Biochemist: The target is human CB1 cannabinoid receptor-interacting protein 1, and the binder is a 94-residue miniprotein.

Target: MGDLPGLVRLSIALRIQPNDGPVFYKVDGQRFGQNRTIKLLTGSSYKVEVKIKPSTLQVENISIGGVLVPLELKSKEPDGDRVVYTGTYDTEGVTPTKSGERQPIQITMPFTDIGTFETVWQVKFYNYHKRDHCQWGSPFSVIEYECKPNETRSLMWVNKESFL

Starting binder: PSEEEAFGEEEFPLPGIPEKQRKTLRKLLKEMGIRIVDDLDSLFEILEDKFEKLEKKAKKGELTPKERRLLKEKKMVKRAERKVARWWKRKRRQ

Predicted structure:
Amino acid sequence: MGDLPGLVRLSIALRIQPNDGPVFYKVDGQRFGQNRTIKLLTGSSYKVEVKIKPSTLQVENISIGGVLVPLELKSKEPDGDRVVYTGTYDTEGVTPTKSGERQPIQITMPFTDIGTFETVWQVKFYNYHKRDHCQWGSPFSVIEYECKPNETRSLMWVNKESFL
Amino acid sequence: PSEEEAFGEEEFPLPGIPEKQRKTLRKLLKEMGIRIVDDLDSLFEILEDKFEKLEKKAKKGELTPKERRLLKEKKMVKRAERKVARWWKRKRRQ
């Protein structure tokens, strides 16, 4: 494909290791704009899975809150025009979020030819001793994005974000 | 009146906690100056932080009579937290 795609669909999944458990979110009150807050544990390892459509698109890494996560090509899905990349997000050394607070973290994933996917997640990092609290919420498997590359191939506009 | 309306007039949802304990917990929140709580884990995080500060003051012998009474409620708060945790376990099995 030589032309710039009109639409890019991608999804980002996080699964806490070693038990491959779900990640949870909570819905904030009006004080935080009723946004979803993603709940993550410090000192933990998360398997990252990124699925991208069309399957011709390439990425090498995703930065999660300033932590570089190398991505390796895992497969192409047999029944669709999607490619799958995987990596590991390590929260060792991340400071837990203060009680009652939230942290915006930058998510950045450069594509080889069509610009950079950028978004912000509202996150709360829990101390490992609070792991039960980290699970008080709604589980989700993946965050899906619909994006449009700009004409200069420098940035991708996020049109839609869905937690599934 | 607006700060009190934001918290004191709304029933804060406390699933798995009997009504008597809910009333006691709400009274404790007011006494500790906790006015806005977005969700249950924030509630127990904030309470734990306040009890930790009270415990540090107790080691120095610096608690006021009010603070001594508040610190005695830690056991009730921990019981309420366990009841919420059990409620979440039941919800997930459904």

What does the site look like?

Structural biologist: All structures and outcomes here are computed, with nothing measured experimentally. The target offers basic side chains, including K26, R31, K39, R102, K124 and K130, which pair with the binder's D38, D39, D41, E45 and E48. Target W136 meets binder L40 and F44 from helix 3, and V84 and W88 from helix 4.

Biochemist: Call the best design so far the template. In the first trial, does R35K/D38E/D41L/W88F gain or lose predicted affinity?

Structural biologist: It loses a great deal, and the binder cannot be placed reliably. D41 bridges target K26 and K39 and hydrogen-bonds to Y126. Leucine can do neither, a plausible cause, though four replacements arrive together.

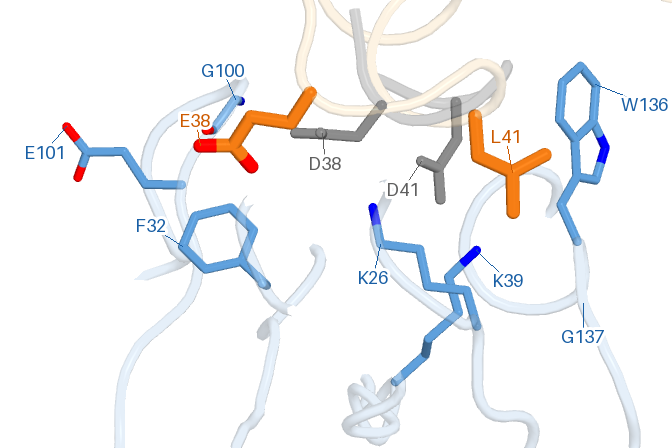
D41L and D38E near target K26, F32 and K39, with old side chains gray, new ones orange and target residues blue. These views use one predicted model apiece and draw its polar contacts as dashes; the description keeps to bonds found in a majority of the models.

Biochemist: True or false: G8E/I36S/D38E/E45D is predicted to bind less tightly than the template.

Structural biologist: True, far less, with no dependable pose. D38 pairs with target R31 and R102, and E45 with target K124. Both keep their charge but change length, so reach may matter, although the other loop replacements could contribute.

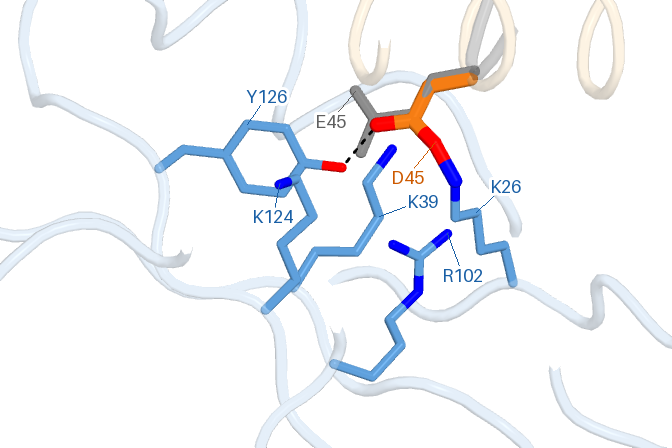
E45D, with the old binder overlaid on the new pose, near target K26, R102 and K124.

Biochemist: Does E45Q/I46Q improve modelled binding, or is it a liability?

Structural biologist: Neither; it's neutral. Q45 gives up the salt bridge to target K124, and Q46 only grazes target S99. Binder D39 picks up that lysine, perhaps compensating.

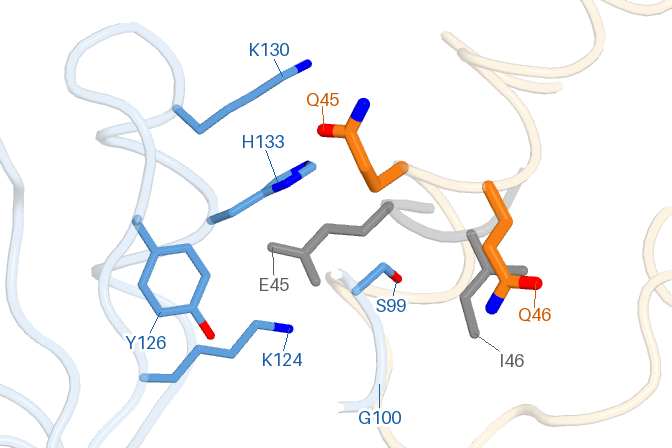
E45Q and I46Q with target S99, K124, K130 and H133.

Biochemist: In predicted binding, is I36Q/W88F an improvement or a regression?

Structural biologist: A slight improvement, and it becomes the template. In the loop, Q36 hydrogen-bonds to target R31, which isoleucine only brushes. The smaller F88 still rests against target W136 but leaves G137. Either replacement could be responsible.

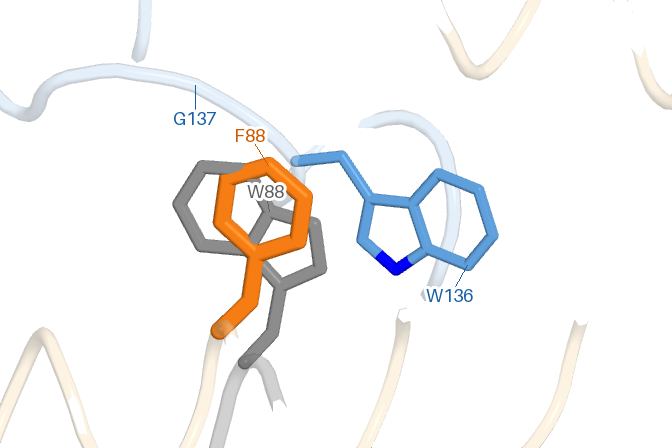
W88F beside target W136 and G137.

Biochemist: Does G8N/P15A/S42D/R92N cost us any binding?

Structural biologist: No cost; predicted binding holds, and the template stays. Where S42 makes only glancing contact, D42 bridges target K26, R102 and K124. N92 keeps arginine's contacts with target F24 and the Q135 backbone. However, binder L40 loses its packing against target W136, possibly offsetting the new bridges.

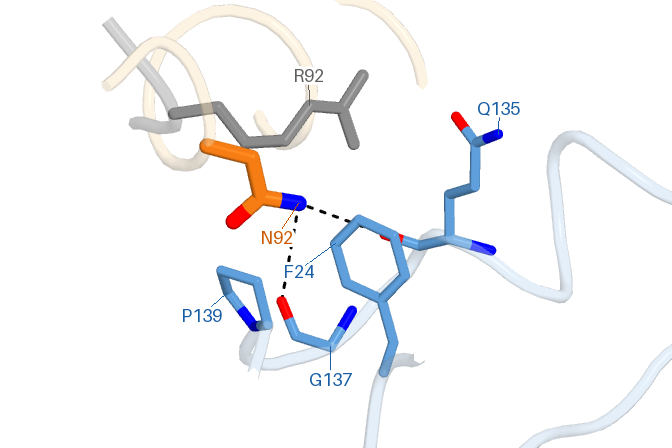
R92N with target F24, Q135 and G137.

Biochemist: Tell me whether P15A/S42D/E45Q/E48D gains or loses affinity.

Structural biologist: Neither; computed affinity is about unchanged. D42 again reaches the basic cluster, Q45 trades the salt bridge with target K124 for a hydrogen bond, and D48 keeps the bridge to target K130. Position 15 makes no lasting contact. Extra salt bridges apparently guarantee nothing.

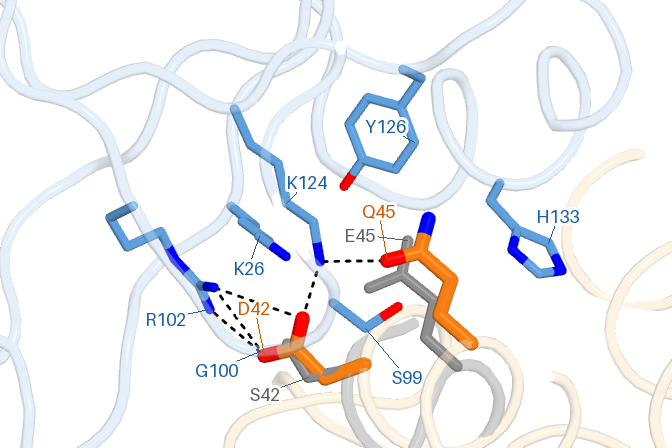
E45Q and S42D among target K26, R102, K124 and Y126.

Biochemist: True or false: D39S/S42D/E45Q/R92N binds less tightly than the template.

Structural biologist: False; it is predicted to bind more tightly, and all four replacements carry forward. S39 hydrogen-bonds to target K26, while D42 takes over D39's bridges to target K26 and R102 and adds K124. Q45 hydrogen-bonds to target K124 and H133, and N92 to the target's Q135 backbone. Both earlier D42 variants retain D39, so one acid here may suit the cluster better than two competing ones, but D39S is not isolated.

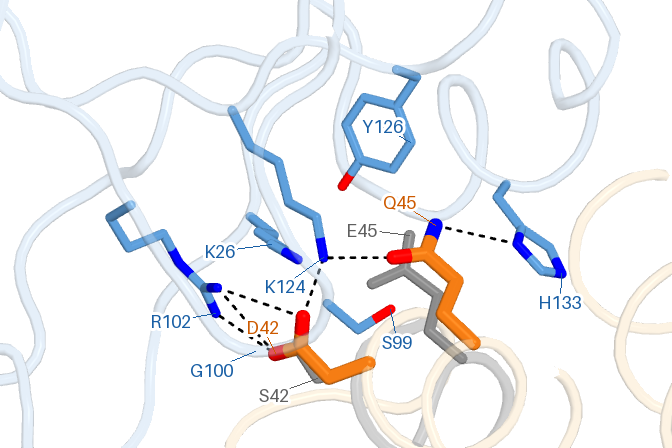
E45Q and S42D with target K26, R102, K124 and H133.

Biochemist: Does D38Q improve binding, or is it a liability?

Structural biologist: Neither; it's predicted to be neutral, so D38 stays. Glutamine loses the salt bridge to target R31 but keeps contact with F32 and hydrogen-bonds to the target backbone from G29 to R31, seemingly an even trade.

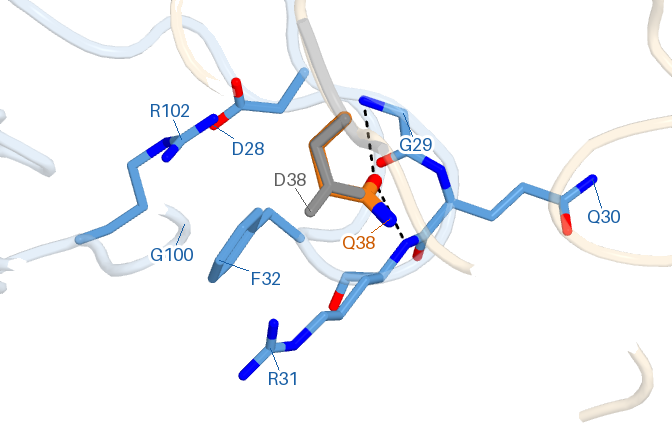
D38Q beside target G29, Q30, R31 and F32.

Biochemist: Is N92Q an improvement or a regression?

Structural biologist: Neither; modelled binding is on par. The longer amide keeps the bond to the target's Q135 backbone and also reaches its F24 and G137, without evident benefit.

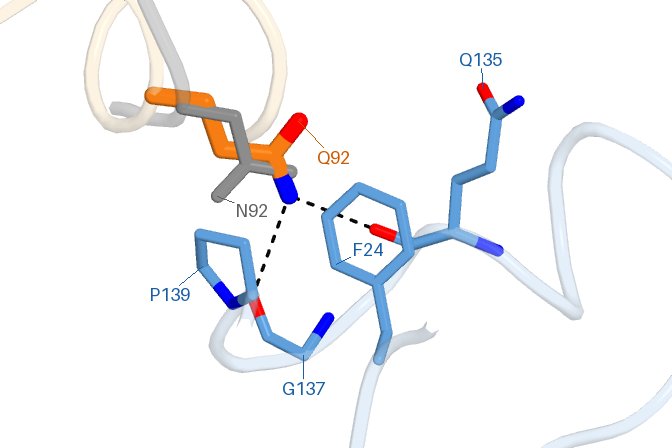
N92Q with target F24, Q135 and G137.

Biochemist: Does L14M/I46E cost us anything?

Structural biologist: No, binding is expected to hold, and the template stands. Position 14 has no persistent target contact, and position 46 only skims target S99 either way. Binder Q45 loses its bond to target H133 with little apparent consequence.

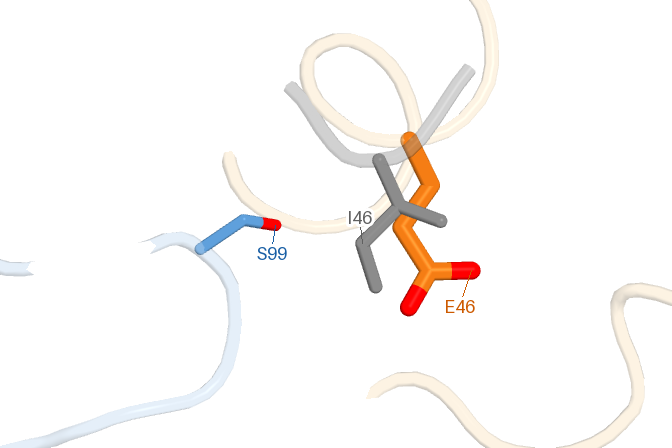
I46E near target S99.

Biochemist: Tell me whether L40M gains or loses affinity.

Structural biologist: It loses heavily in the prediction, leaving no trustworthy pose. L40 lies against target W136. Methionine is also hydrophobic, but longer and more flexible, so I infer that leucine's branched shape matters beside that ring.

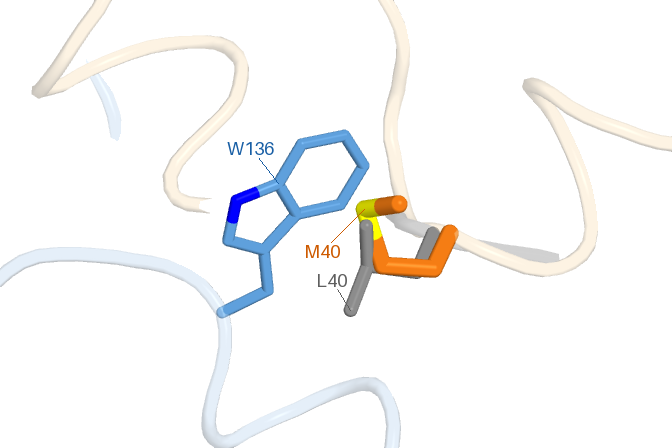
L40M near target W136, with the old binder overlaid on the new pose.

Biochemist: True or false: V84M binds less tightly than the template.

Structural biologist: True, predicted binding falls sharply, and the placement becomes uncertain. V84 also contacts target W136, and there may be no room for a longer side chain.

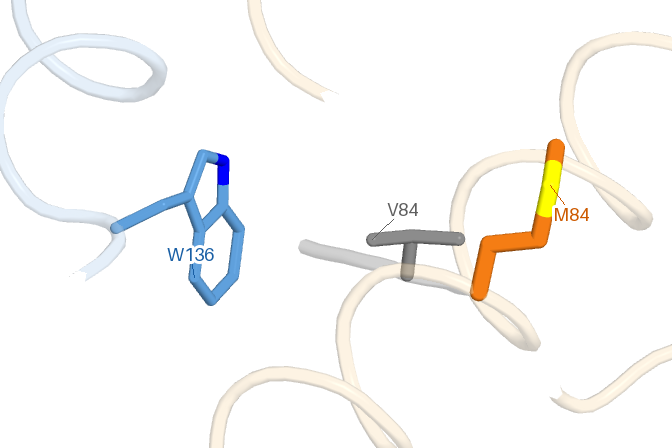
V84M beside target W136.

Biochemist: Does D38N/S39Y/V84I/F88M improve binding, or is it a liability?

Structural biologist: It's a severe predicted liability, with no convincing pose. It removes the charge facing target R31, adds bulk beside target K26 and reshapes two side chains touching target W136. Any of these could be responsible.

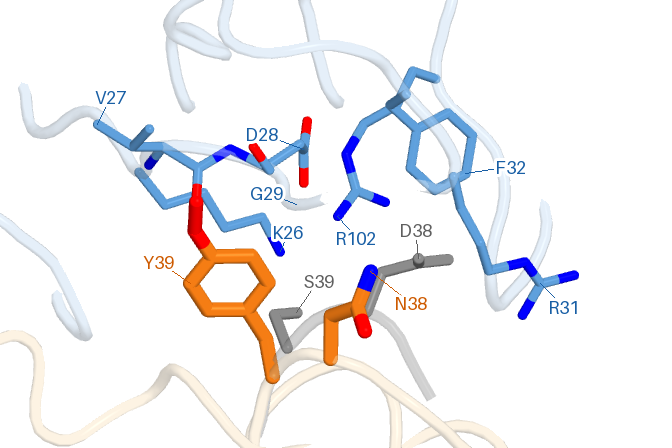
S39Y and D38N near target K26, R31, F32 and R102.

Biochemist: Is Q21E/T24I/I46K/K83E an improvement or a regression?

Structural biologist: A large regression in computed binding, again without a reliable pose. Only I46 even brushes the target, so the contacts don't explain it. Lysine there might be repelled by the basic site, or the other replacements might disturb the binder's fold.

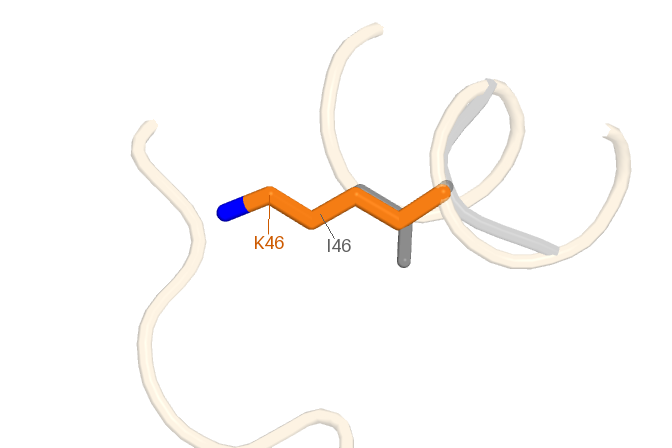
I46K, with the old binder overlaid on the new pose and no target residue near enough to draw.

Biochemist: Does Q45E cost us any binding?

Structural biologist: No, it gains predicted binding and becomes the template. Glutamine's hydrogen bonds give way to a salt bridge with target K124 and contact with S99. The side chains are nearly the same size, which points to charge. Earlier E45Q variants carry other replacements that may mask its cost.

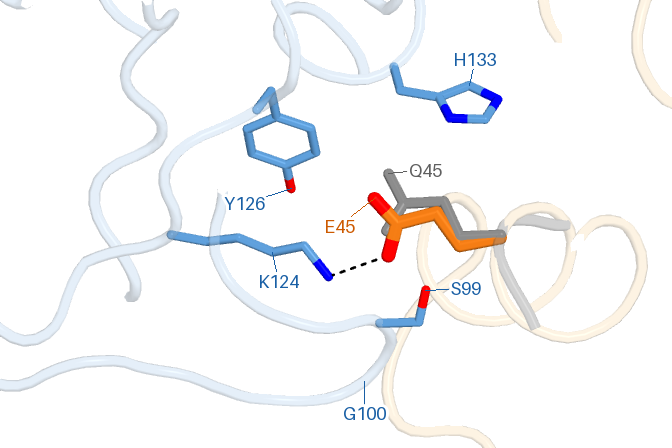
Q45E with target S99, K124 and H133.

Biochemist: Does M32F/S39D/F88W/K89R gain or lose affinity?

Structural biologist: It loses predicted affinity, although D39 regains its salt bridges, W88 reaches target G137 and R89 pairs with target D132. F32 makes no stable contact. D39 sits near the target's acidic D28 and shares partners with binder D42, so charge crowding is possible, but no single cause is established.

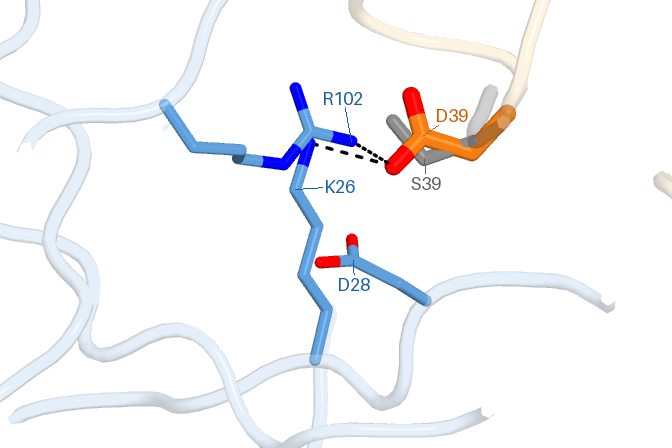
S39D among target K26, D28 and R102.

Biochemist: True or false: E45W/N92L binds less tightly than the template.

Structural biologist: True, it is predicted to bind less tightly. W45 lies against target S99, K130 and H133 but forfeits the K124 bridge. L92 touches target F24 and P139 but loses the Q135 backbone bond. Added packing seems not to repay the lost polar contacts.

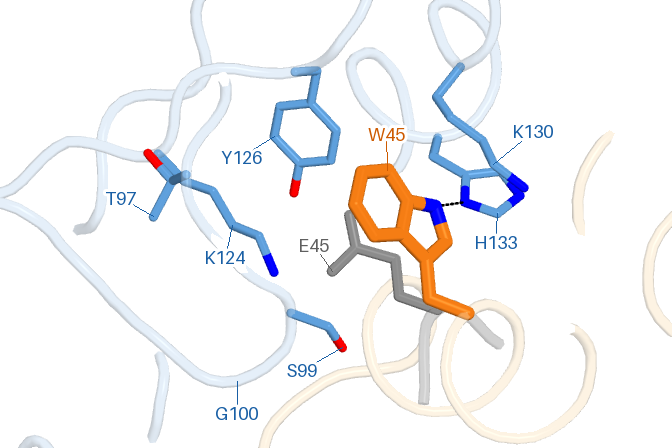
E45W with target S99, K124, K130 and H133.

Biochemist: Which design is best overall?

Structural biologist: The template from the Q45E trial, which differs from the start by I36Q/D39S/S42D/W88F/R92N. Its predicted binding is far better than the start's, with moderate confidence in the interface.

Final binder: PSEEEAFGEEEFPLPGIPEKQRKTLRKLLKEMGIRQVDSLDDLFEILEDKFEKLEKKAKKGELTPKERRLLKEKKMVKRAERKVARWFKRKNRQ

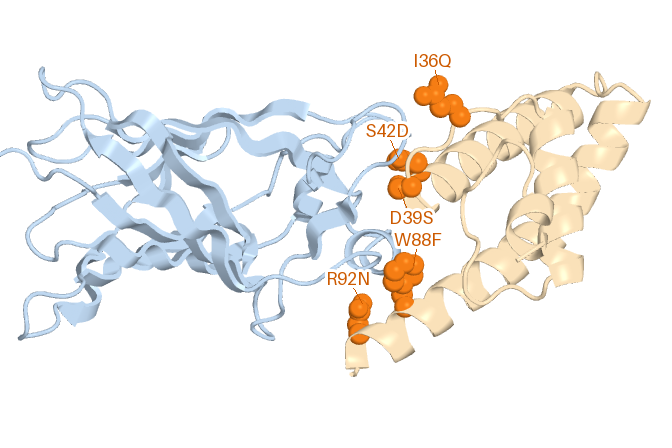
The final complex, with the target pale blue, the binder pale orange and side chains that differ from the start as orange spheres.

Biochemist: What does this target want from a binder?

Structural biologist: The predictions favor well-placed acids along helix 3: D41 for target K26 and K39, D42 for target K26, R102 and K124, E45 for target K124, and an acid at 48 for target K130. They also favor a close hydrophobic fit around target W136, made by binder L40, F44, V84, A85 and F88. At the binder's edges, aspartate or glutamine serves at 38, serine at 39, and an amide at 92 that can bond to the target backbone.

The clearest thing to avoid is methionine at 40 or 84. Combined replacements argue more tentatively against hydrophobic side chains at 41, 45 or 92, lysine at 46, and a second acid at 39 alongside D42.